# Substitutions in an antibody Fv against a flagella cluster protein

The target was a flagella cluster protein, or possibly one domain of it. The site comprised helical His14 and Asp15, strand residues Lys21 to Glu25, Ala33 and Gln49, and loop residues Asp12, Arg17, His18, Lys35 and Arg36, numbered along the target sequence.

Target sequence: METLGDGDGPIDVHDYRHGLKLLKETRETSHWANKRGYACPACGKPFEQLFISEKTDNTFTPSSVTPFCIRHEPDRILMFRH

Starting Fv: VH: QVQLVQSGAEVKKPGSSVKVSCKASGYTFTGYEMHWVRQAPGQGLEWIGYIYLKHGYTEYNQKFKDKATITADESTNTAYMELSSLRSEDTAVYYCARESYSDSYWGQGTLVTVSS VL: DIQMTQSPSTLSASVGDRVTITCSASSSILAVHWYQQKPGKAPKLLIYTTDNLASGVPARFSGSGSGTEFTLTISSLQPDDFATYYCHQDFTPHSTFGQGTKVEVK

The two are predicted to dock like this:
């Protein structure tokens, strides 16, 4: 099972583009489905969706008790929904 | 604007091979999957496989693993699909299609006819 | 691999009818896309990710569903809508199409 990313550096989703399906995109955000079962870099478990945002403020409405993980990079956040 | 232009129709004998091309323009060729889909006369759409050039990945429908070989040439922005050991059942229109999100981009199709 | 099964295979309808096509997946999938195809032409995307209209697609088309069951609806069939319709998924490494539904003149 492959982990998304390769360590401490920012994650380049284009290195994983063959295993991520774009679901929605705006100027500053994108949502991706996990086609290949990549492991979350934060918890090591497979994630279902990845949200990436360059926005300063982000609002999340929980729809389940399933945990999510947040990775904070210099210019954006990545949120992994499990 | 995105365009996918395929090579012309082919008539082939059983046992031979054919290589269909798909020339892409209007986008960064290596940044998207290029898929191949076939449609036999009067039949539905059947996914064959794709290539993603950034890391050289290919993926194939199990049915076509020993039939089709998908390649591409970055210098000409052209994807290729080669079909080997052709049989009459391989007679179909073959489409290239770029992966899409809110729009789809398909080539015009290439008819491959396999007959004695 | 995910098998996609459409129902019905063929549908006879008149202009003005409400048309419903269903797509069943062999296991739970995130979403489906719907394509329209006319003879001699490449497929045209109508609906992406279950319920989003593609650019230039009339509002009479809509999609819904989740899990294993998905639906394409044409609220009032127009002459231009006689065609074959395919559901499609590409949320797993192996993309799959349904077998198609032909909508023809009654």
């Amino acid at each position: 099972m492959e982990t998304l990313g390769d360590g401490d550096g920012p994650i380049d989703v284009h290195d994983y583009r063959h295993g991520l399906k774009l679901l929605k995109e705006t100027r500053e955000t994108s949502h991706w489905a996990n086609k290949r079962g990549y492991a979350c870099p934060a918890c090591g478990k497979p994630f279902e969706q990845l949200f990436i945002s360059e926005k300063t403020d982000n609002t999340f409405t929980p729809s389940s008790v399933t945990p999510f993980c947040i990775r904070h990079e210099p210019d954006r956040i990545l949120m992994f929904r499990h | 604007q995105v365009q996918l232009v395929q090579s012309g129709a082919e008539v082939k004998k059983p046992g031979s091979s054919v290589k269909v091309s798909c020339k892409a323009s209007g986008y960064t060729f290596t940044g998207y999957e290029m898929h191949w889909v076939r449609q036999a006369p009067g039949q539905g759409l059947e996914w064959i496989g794709y290539i993603y050039l950034k890391h050289g990945y290919t993926e194939y429908n199990q049915k076509f693993k020993d039939k089709a070989t998908i390649t591409a040439d970055e210098s000409t922005n052209t994807a290729y699909m080669e079909l080997s050991s052709l049989r009459s059942e391989d007679t179909a229109v073959y489409y290239c299609a770029r992966e899409s999100y809110s729009d789809s981009y398909w080539g015009q199709g290439t008819l491959v006819t396999v007959s004695s | 691999d995910i098998q996609m099964t459409q129902s019905p295979s063929t549908l006879s309808a008149s202009v003005g009818d409400r048309v419903t096509i269903t797509c069943s997946a062999s296991s739970s999938i995130l979403a489906v896309h719907w394509y329209q195809q006319k003879p001699g032409k490449a497929p045209k995307l109508l609906i992406y990710t279950t319920d989003n209209l593609a650019s230039g697609v009339p509002a009479r088309f809509s999609g819904s569903g989740s899990g294993t069951e998905f639906t394409l609806t044409i609220s009032s069939l127009q002459p231009d809508d006689f065609a074959t319709y395919y559901c499609h998924q590409d949320f797993t490494p192996h993309s799959t199409f349904g077998q198609g539904t032909k909508v023809e003149v009654k």

All structures and binding outcomes here came from computation, not experiment. Binder residues carry HC (heavy chain) or LC (light chain), numbered sequentially along each chain; unprefixed residues belong to the target. Each step was compared with the reference, the best design up to that point.

## Step 1: HC Gly31 to Leu, Tyr57 to Lys and Tyr101 to Gln; LC Leu30 to Asp

These four substitutions were predicted to diminish binding greatly. In the reference, HC Tyr101 in CDR-H3 lay along Leu22 to Lys24 and hydrogen-bonded to the Glu25 backbone. HC Tyr57 met His18, LC Leu30 met Leu23, and HC Gly31 grazed Arg17. Replacing three hydrophobic contacts with polar side chains may have been costly, but the variant could not be placed reliably.

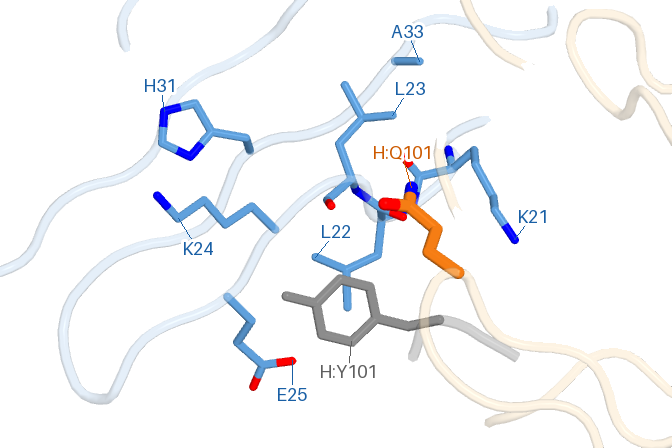
HC Tyr101 to Gln near Lys21 to Glu25, overlaid on the earlier pose, with the old side chain gray, the new one orange and target residues blue. Throughout, dashed lines are the polar contacts of just the one model drawn; the text goes by what most predictions agree on, which may be fewer bonds.

## Step 2: HC His55 to Tyr and Tyr57 to Thr; LC Thr92 to Tyr and Pro93 to His

This set, spanning CDR-H2 and CDR-L3, ranked far lower. HC His55 had hydrogen-bonded to the Asp15 backbone, HC Tyr57 had met His18, LC Pro93 had rested against Lys35 and Arg36, and LC Thr92 had brushed Lys35. With no trustworthy model of the new complex, the cause remained unclear.

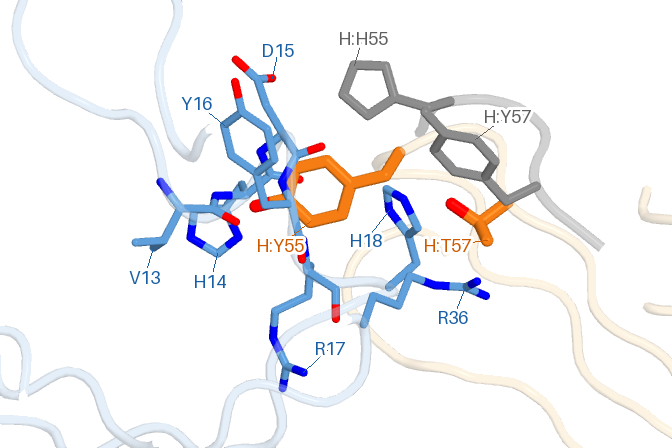
HC His55 to Tyr and Tyr57 to Thr near Val13 to His18 and Arg36, overlaid on the earlier pose.

## Step 3: HC Leu53 to Ala, His55 to Lys and Tyr101 to Pro

Together these were predicted to boost binding, and the variant became the reference. HC Lys55 traded a backbone hydrogen bond for a salt bridge with Asp15 and also touched His14. HC Pro101 kept contact with Leu22 to Lys24 but gave up the Glu25 backbone bond. HC position 53 had no consistent contact either way.

Nearby, HC Tyr32 gained a hydrogen bond to Glu25 and HC Glu33 a salt bridge to Arg17, while HC Tyr50 and HC Tyr52 lost contacts. Better charge pairing plausibly helped, though no substitution was tested alone.

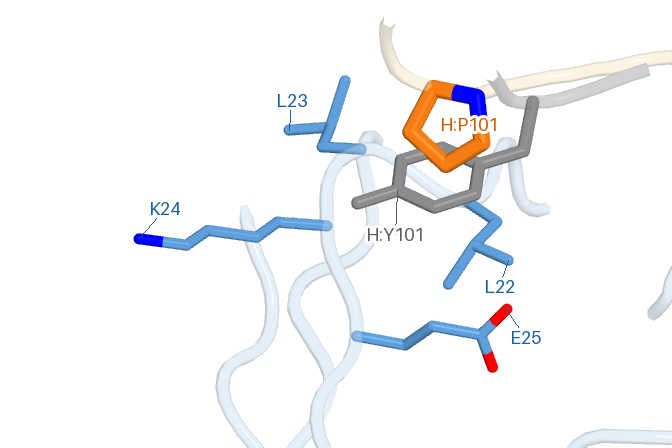
HC Tyr101 to Pro beside Leu22, Leu23, Lys24 and Glu25.

## Step 4: HC Lys55 to His and Pro101 to Tyr; LC Ile29 to Val and Leu30 to Ile

Two reversions plus two CDR-L1 substitutions gave a poorer predicted binder. The old backbone bonds returned, but the salt bridges from HC Lys55 and HC Glu33 to Asp15 and Arg17 disappeared, as did the HC Tyr32 bond to Glu25. LC Ile30 gained contact with Leu23 and Ala33, apparently too little to compensate. LC position 29 stayed off the interface.

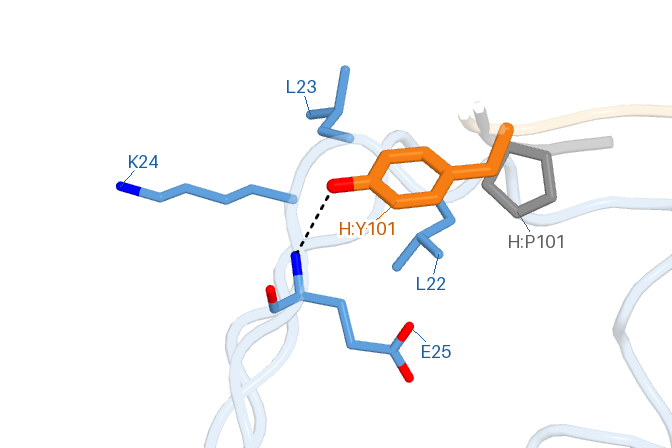
HC Pro101 to Tyr beside Leu22 to Glu25, with the old binder overlaid on the new pose.

## Step 5: HC Tyr32 to Arg

Arginine at this CDR-H1 position left predicted binding about unchanged, and the reference stood. The tyrosine had touched Leu22 and Glu25 and hydrogen-bonded to the latter. Arginine formed a salt bridge with Glu25 instead, while HC Pro101 lost Lys24. The charge pair seemed to offset the lost packing.

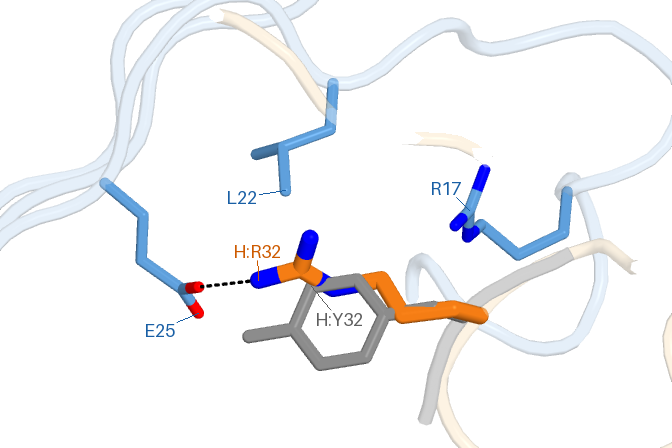
HC Tyr32 to Arg with Arg17, Leu22 and Glu25.

## Step 6: HC Tyr50 to Trp

Tryptophan here in CDR-H2 was predicted to stabilize the complex and was carried forward. Tyrosine had only skimmed Arg17, His18 and Lys35, whereas tryptophan settled against Arg17 and His18. Its broader ring probably suited their flat guanidinium and imidazole groups. HC Tyr52 gained a hydrogen bond to Arg17 and HC Glu59 one to His18, although HC Tyr57 lost its bond to the Asp15 backbone.

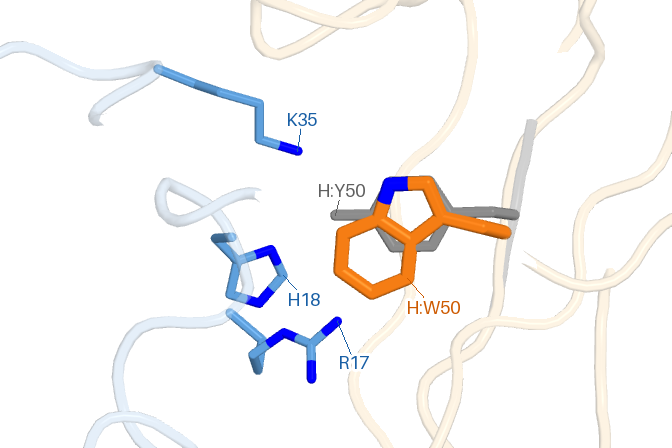
HC Tyr50 to Trp with Arg17, His18 and Lys35.

## Step 7: LC Thr92 to Tyr

This CDR-L3 substitution ranked lower. Tyrosine turned a glancing contact with Lys35 into a firm one, and the heavy chain gained contacts at His18. However, HC Tyr52 lost its Arg17 bond, HC Lys54 left His14, and HC Lys55 lost packing against Asp15. The extra bulk may have disturbed the fit of CDR-H2.

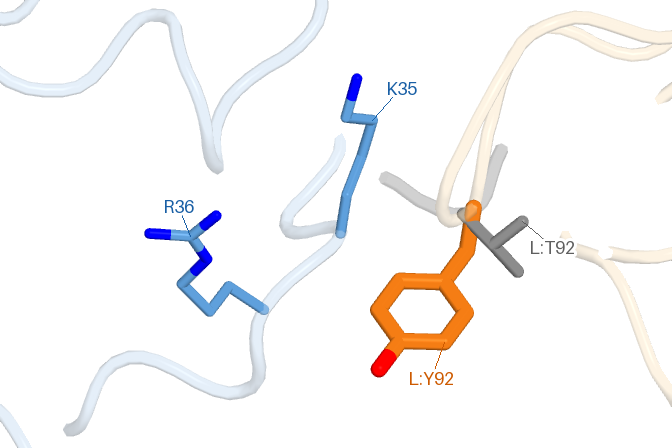
LC Thr92 to Tyr beside Lys35 and Arg36.

## Step 8: HC Tyr32 to Gly

Removing this side chain was predicted to diminish binding. Glycine merely grazed Arg17 and left Glu25 without its partner. HC Trp50 also lost Arg17, and new salt bridges to Lys21 and Lys35 elsewhere did not make up the difference. Since arginine had been tolerated, the position probably needed a side chain able to engage Glu25.

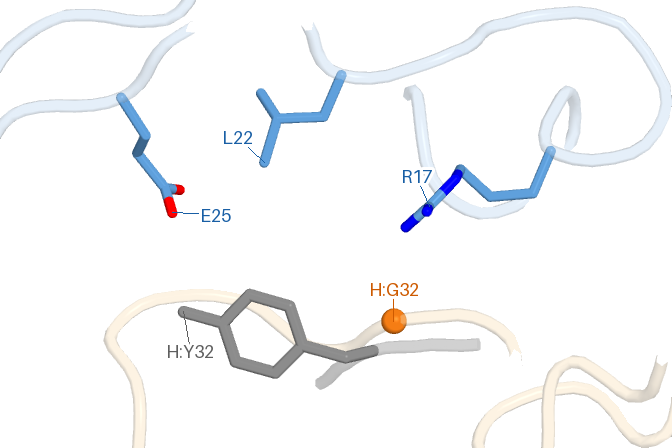
HC Tyr32 to Gly with Arg17, Leu22 and Glu25.

## Step 9: HC Tyr52 to Asp and Tyr57 to Trp; LC Pro93 to Ile

The trio made a much poorer predicted binder. HC Tyr52 had packed against and hydrogen-bonded to both His14 and Arg17, which the short aspartate hardly reached. HC Trp57 kept Asp15 and His18, and LC Ile93 kept Lys35 and Arg36. That made HC position 52 the likeliest cause, though other contacts, including HC Trp50 with Arg17, also vanished.

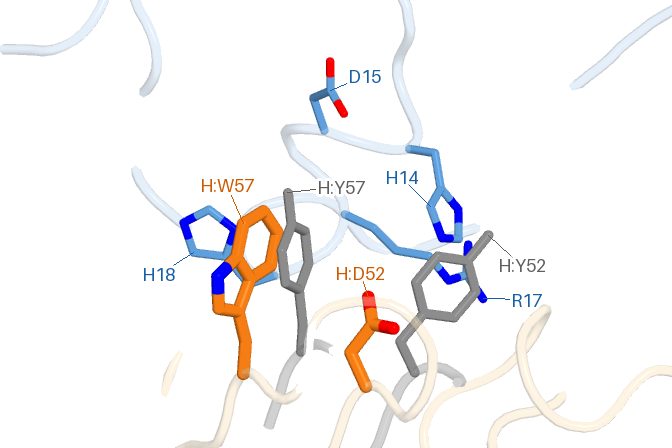
HC Tyr57 to Trp and Tyr52 to Asp with His14, Asp15, Arg17 and His18.

## Step 10: LC Asp90 to Gly

Glycine at this CDR-L3 position was predicted to destabilize the complex. The aspartate had lain against Lys21 and formed a salt bridge with it; glycine came only faintly into contact. HC Glu99 switched its salt bridge from Arg17 to Lys21, suggesting that each basic residue was better served by keeping its own acidic partners.

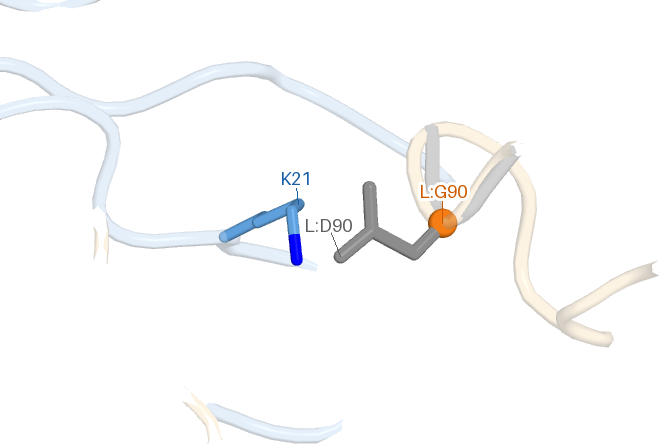
LC Asp90 to Gly beside Lys21.

## Step 11: HC Gly31 to Ser, Lys54 to Gly, Tyr57 to Leu and Thr58 to Val

This combination ranked higher and became the reference. HC Gly54 gave up the lysine's contact with His14, and HC Leu57 kept His18 but released Asp15. HC positions 31 and 58 remained marginal, near Arg17 and His18 respectively. HC Glu33 gained packing against Arg17, while HC Tyr52 lost its hydrogen bond there. These contacts did not readily explain the gain, and no single substitution could be credited.

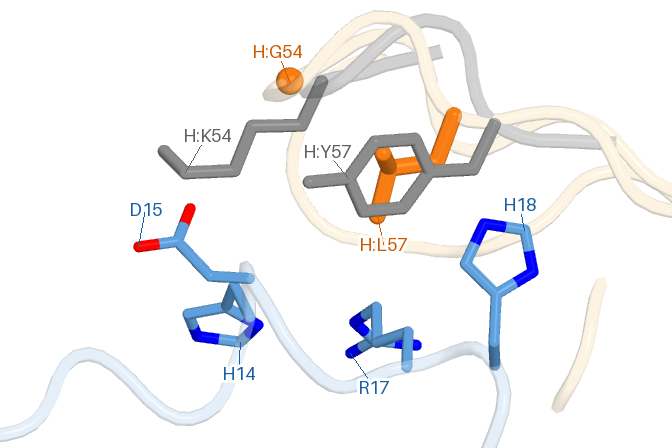
HC Tyr57 to Leu and Lys54 to Gly with His14, Asp15, Arg17 and His18.

## Step 12: HC Tyr52 to Ser

Serine here gave a poorer predicted binder. The tyrosine had hydrogen-bonded to His14 and lain against His14 and Arg17, whereas serine only brushed Arg17. A hydroxyl alone evidently did not suffice; the ring probably supplied both reach and packing surface.

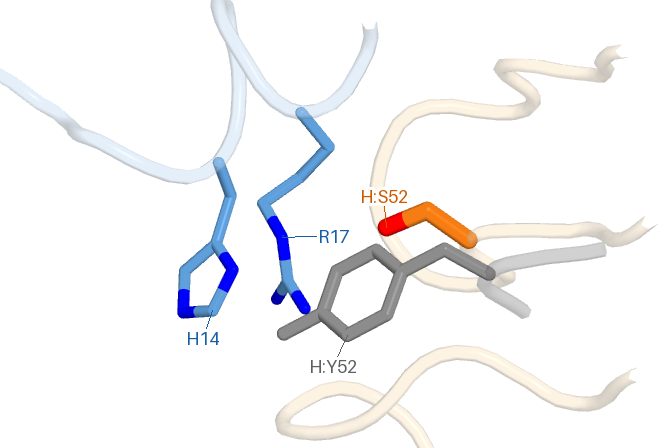
HC Tyr52 to Ser with His14 and Arg17.

## Step 13: HC Ser31 to Asn, Tyr52 to Phe and Pro101 to Thr; LC Asp90 to Asn

These substitutions were predicted to destabilize the complex severely. The pose shifted: HC Phe52, lacking the hydroxyl, left His14 for Arg17 and His18, while HC Asn31 met His14. HC Thr101 largely lost the strand, and neutral LC Asn90 exchanged the Lys21 salt bridge for a hydrogen bond to Lys35. HC Tyr32 also lost Glu25. Several anchors changed at once, so their costs could not be separated.

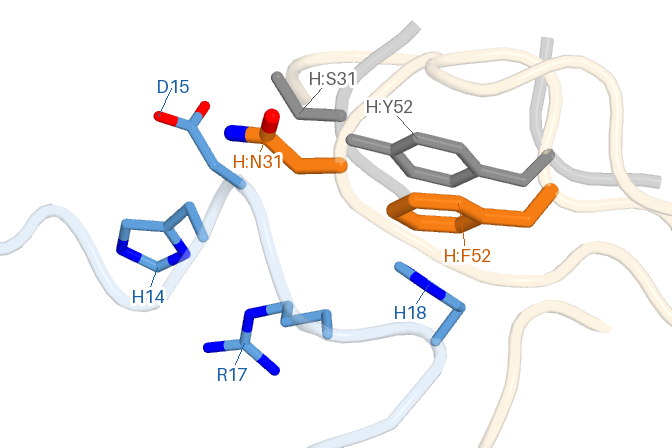
HC Tyr52 to Phe and Ser31 to Asn near His14, Asp15, Arg17 and His18, with the old binder overlaid on the new pose.

## Step 14: HC Trp50 to Tyr, Leu57 to Tyr and Pro101 to Tyr

Restoring the three starting tyrosines ranked far lower. HC Tyr57 added contact with Asp15 and HC Tyr101 with Glu25, but HC Tyr50 scarcely reached Arg17 and His18, and HC Glu59 lost its His18 bond. Given step 6, losing tryptophan probably contributed, despite the added contacts elsewhere.

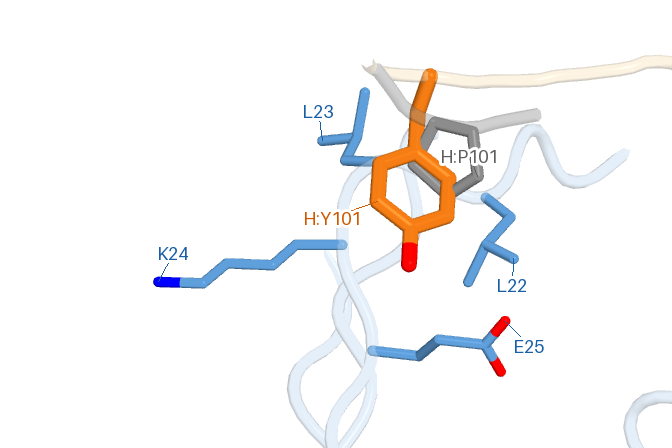
HC Pro101 to Tyr beside Leu22, Leu23, Lys24 and Glu25.

## Step 15: HC Trp50 to Leu and Tyr52 to Asn; LC His33 to Phe and Phe91 to Leu

Predicted binding was greatly diminished by this set. In a shifted pose, HC Leu50 left Arg17 and His18 and only grazed Arg36, while HC Asn52 met His18 instead of His14 and Arg17. LC Phe33 in CDR-L1 sat closer against Lys21, but LC Leu91 kept Lys21 and lost Leu23. Removing both rings around Arg17 plausibly loosened the interface.

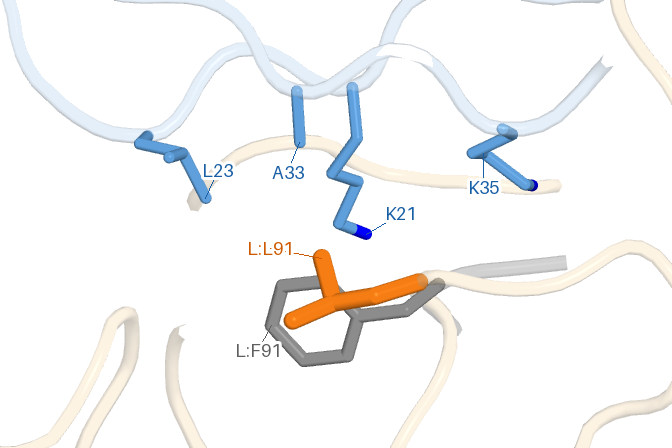
LC Phe91 to Leu with Lys21, Leu23, Ala33 and Lys35.

## What this target wanted from a binder

The best design came from step 11 and carried the substitutions of steps 3, 6 and 11. It ranked far higher than the start, with a confidently predicted interface.

Final Fv: VH: QVQLVQSGAEVKKPGSSVKVSCKASGYTFTSYEMHWVRQAPGQGLEWIGWIYAGKGLVEYNQKFKDKATITADESTNTAYMELSSLRSEDTAVYYCARESPSDSYWGQGTLVTVSS VL: DIQMTQSPSTLSASVGDRVTITCSASSSILAVHWYQQKPGKAPKLLIYTTDNLASGVPARFSGSGSGTEFTLTISSLQPDDFATYYCHQDFTPHSTFGQGTKVEVK

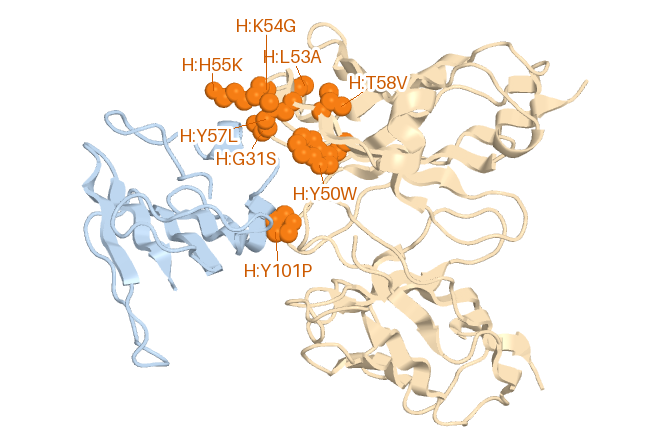
The final complex, with the target pale blue, the binder pale orange and side chains differing from the start as orange spheres.

The predictions favored large aromatics against His14, Arg17 and His18, namely HC Trp50 and HC Tyr52. They also favored an acid at LC position 90 for Lys21, and tyrosine or arginine at HC position 32 for Glu25. Each of these preferences was supported by a single substitution.

Other features were supported only in combination or by their presence in the best model. HC Lys55 paired with Asp12 and Asp15, HC Glu33 and HC Glu99 with Arg17, and HC Glu59 with Arg36 and His18. Nonpolar contact came from HC Pro101 and LC Phe91 along Lys21 to Lys24, HC Leu57 at His18, and LC Pro93 at Lys35 and Arg36.

The predictions disfavored small side chains at HC positions 32 and 52, loss of the LC Asp90 side chain, and a bulky tyrosine at LC position 92. They rewarded keeping the aromatic and charged anchors seated together over adding contacts at their expense.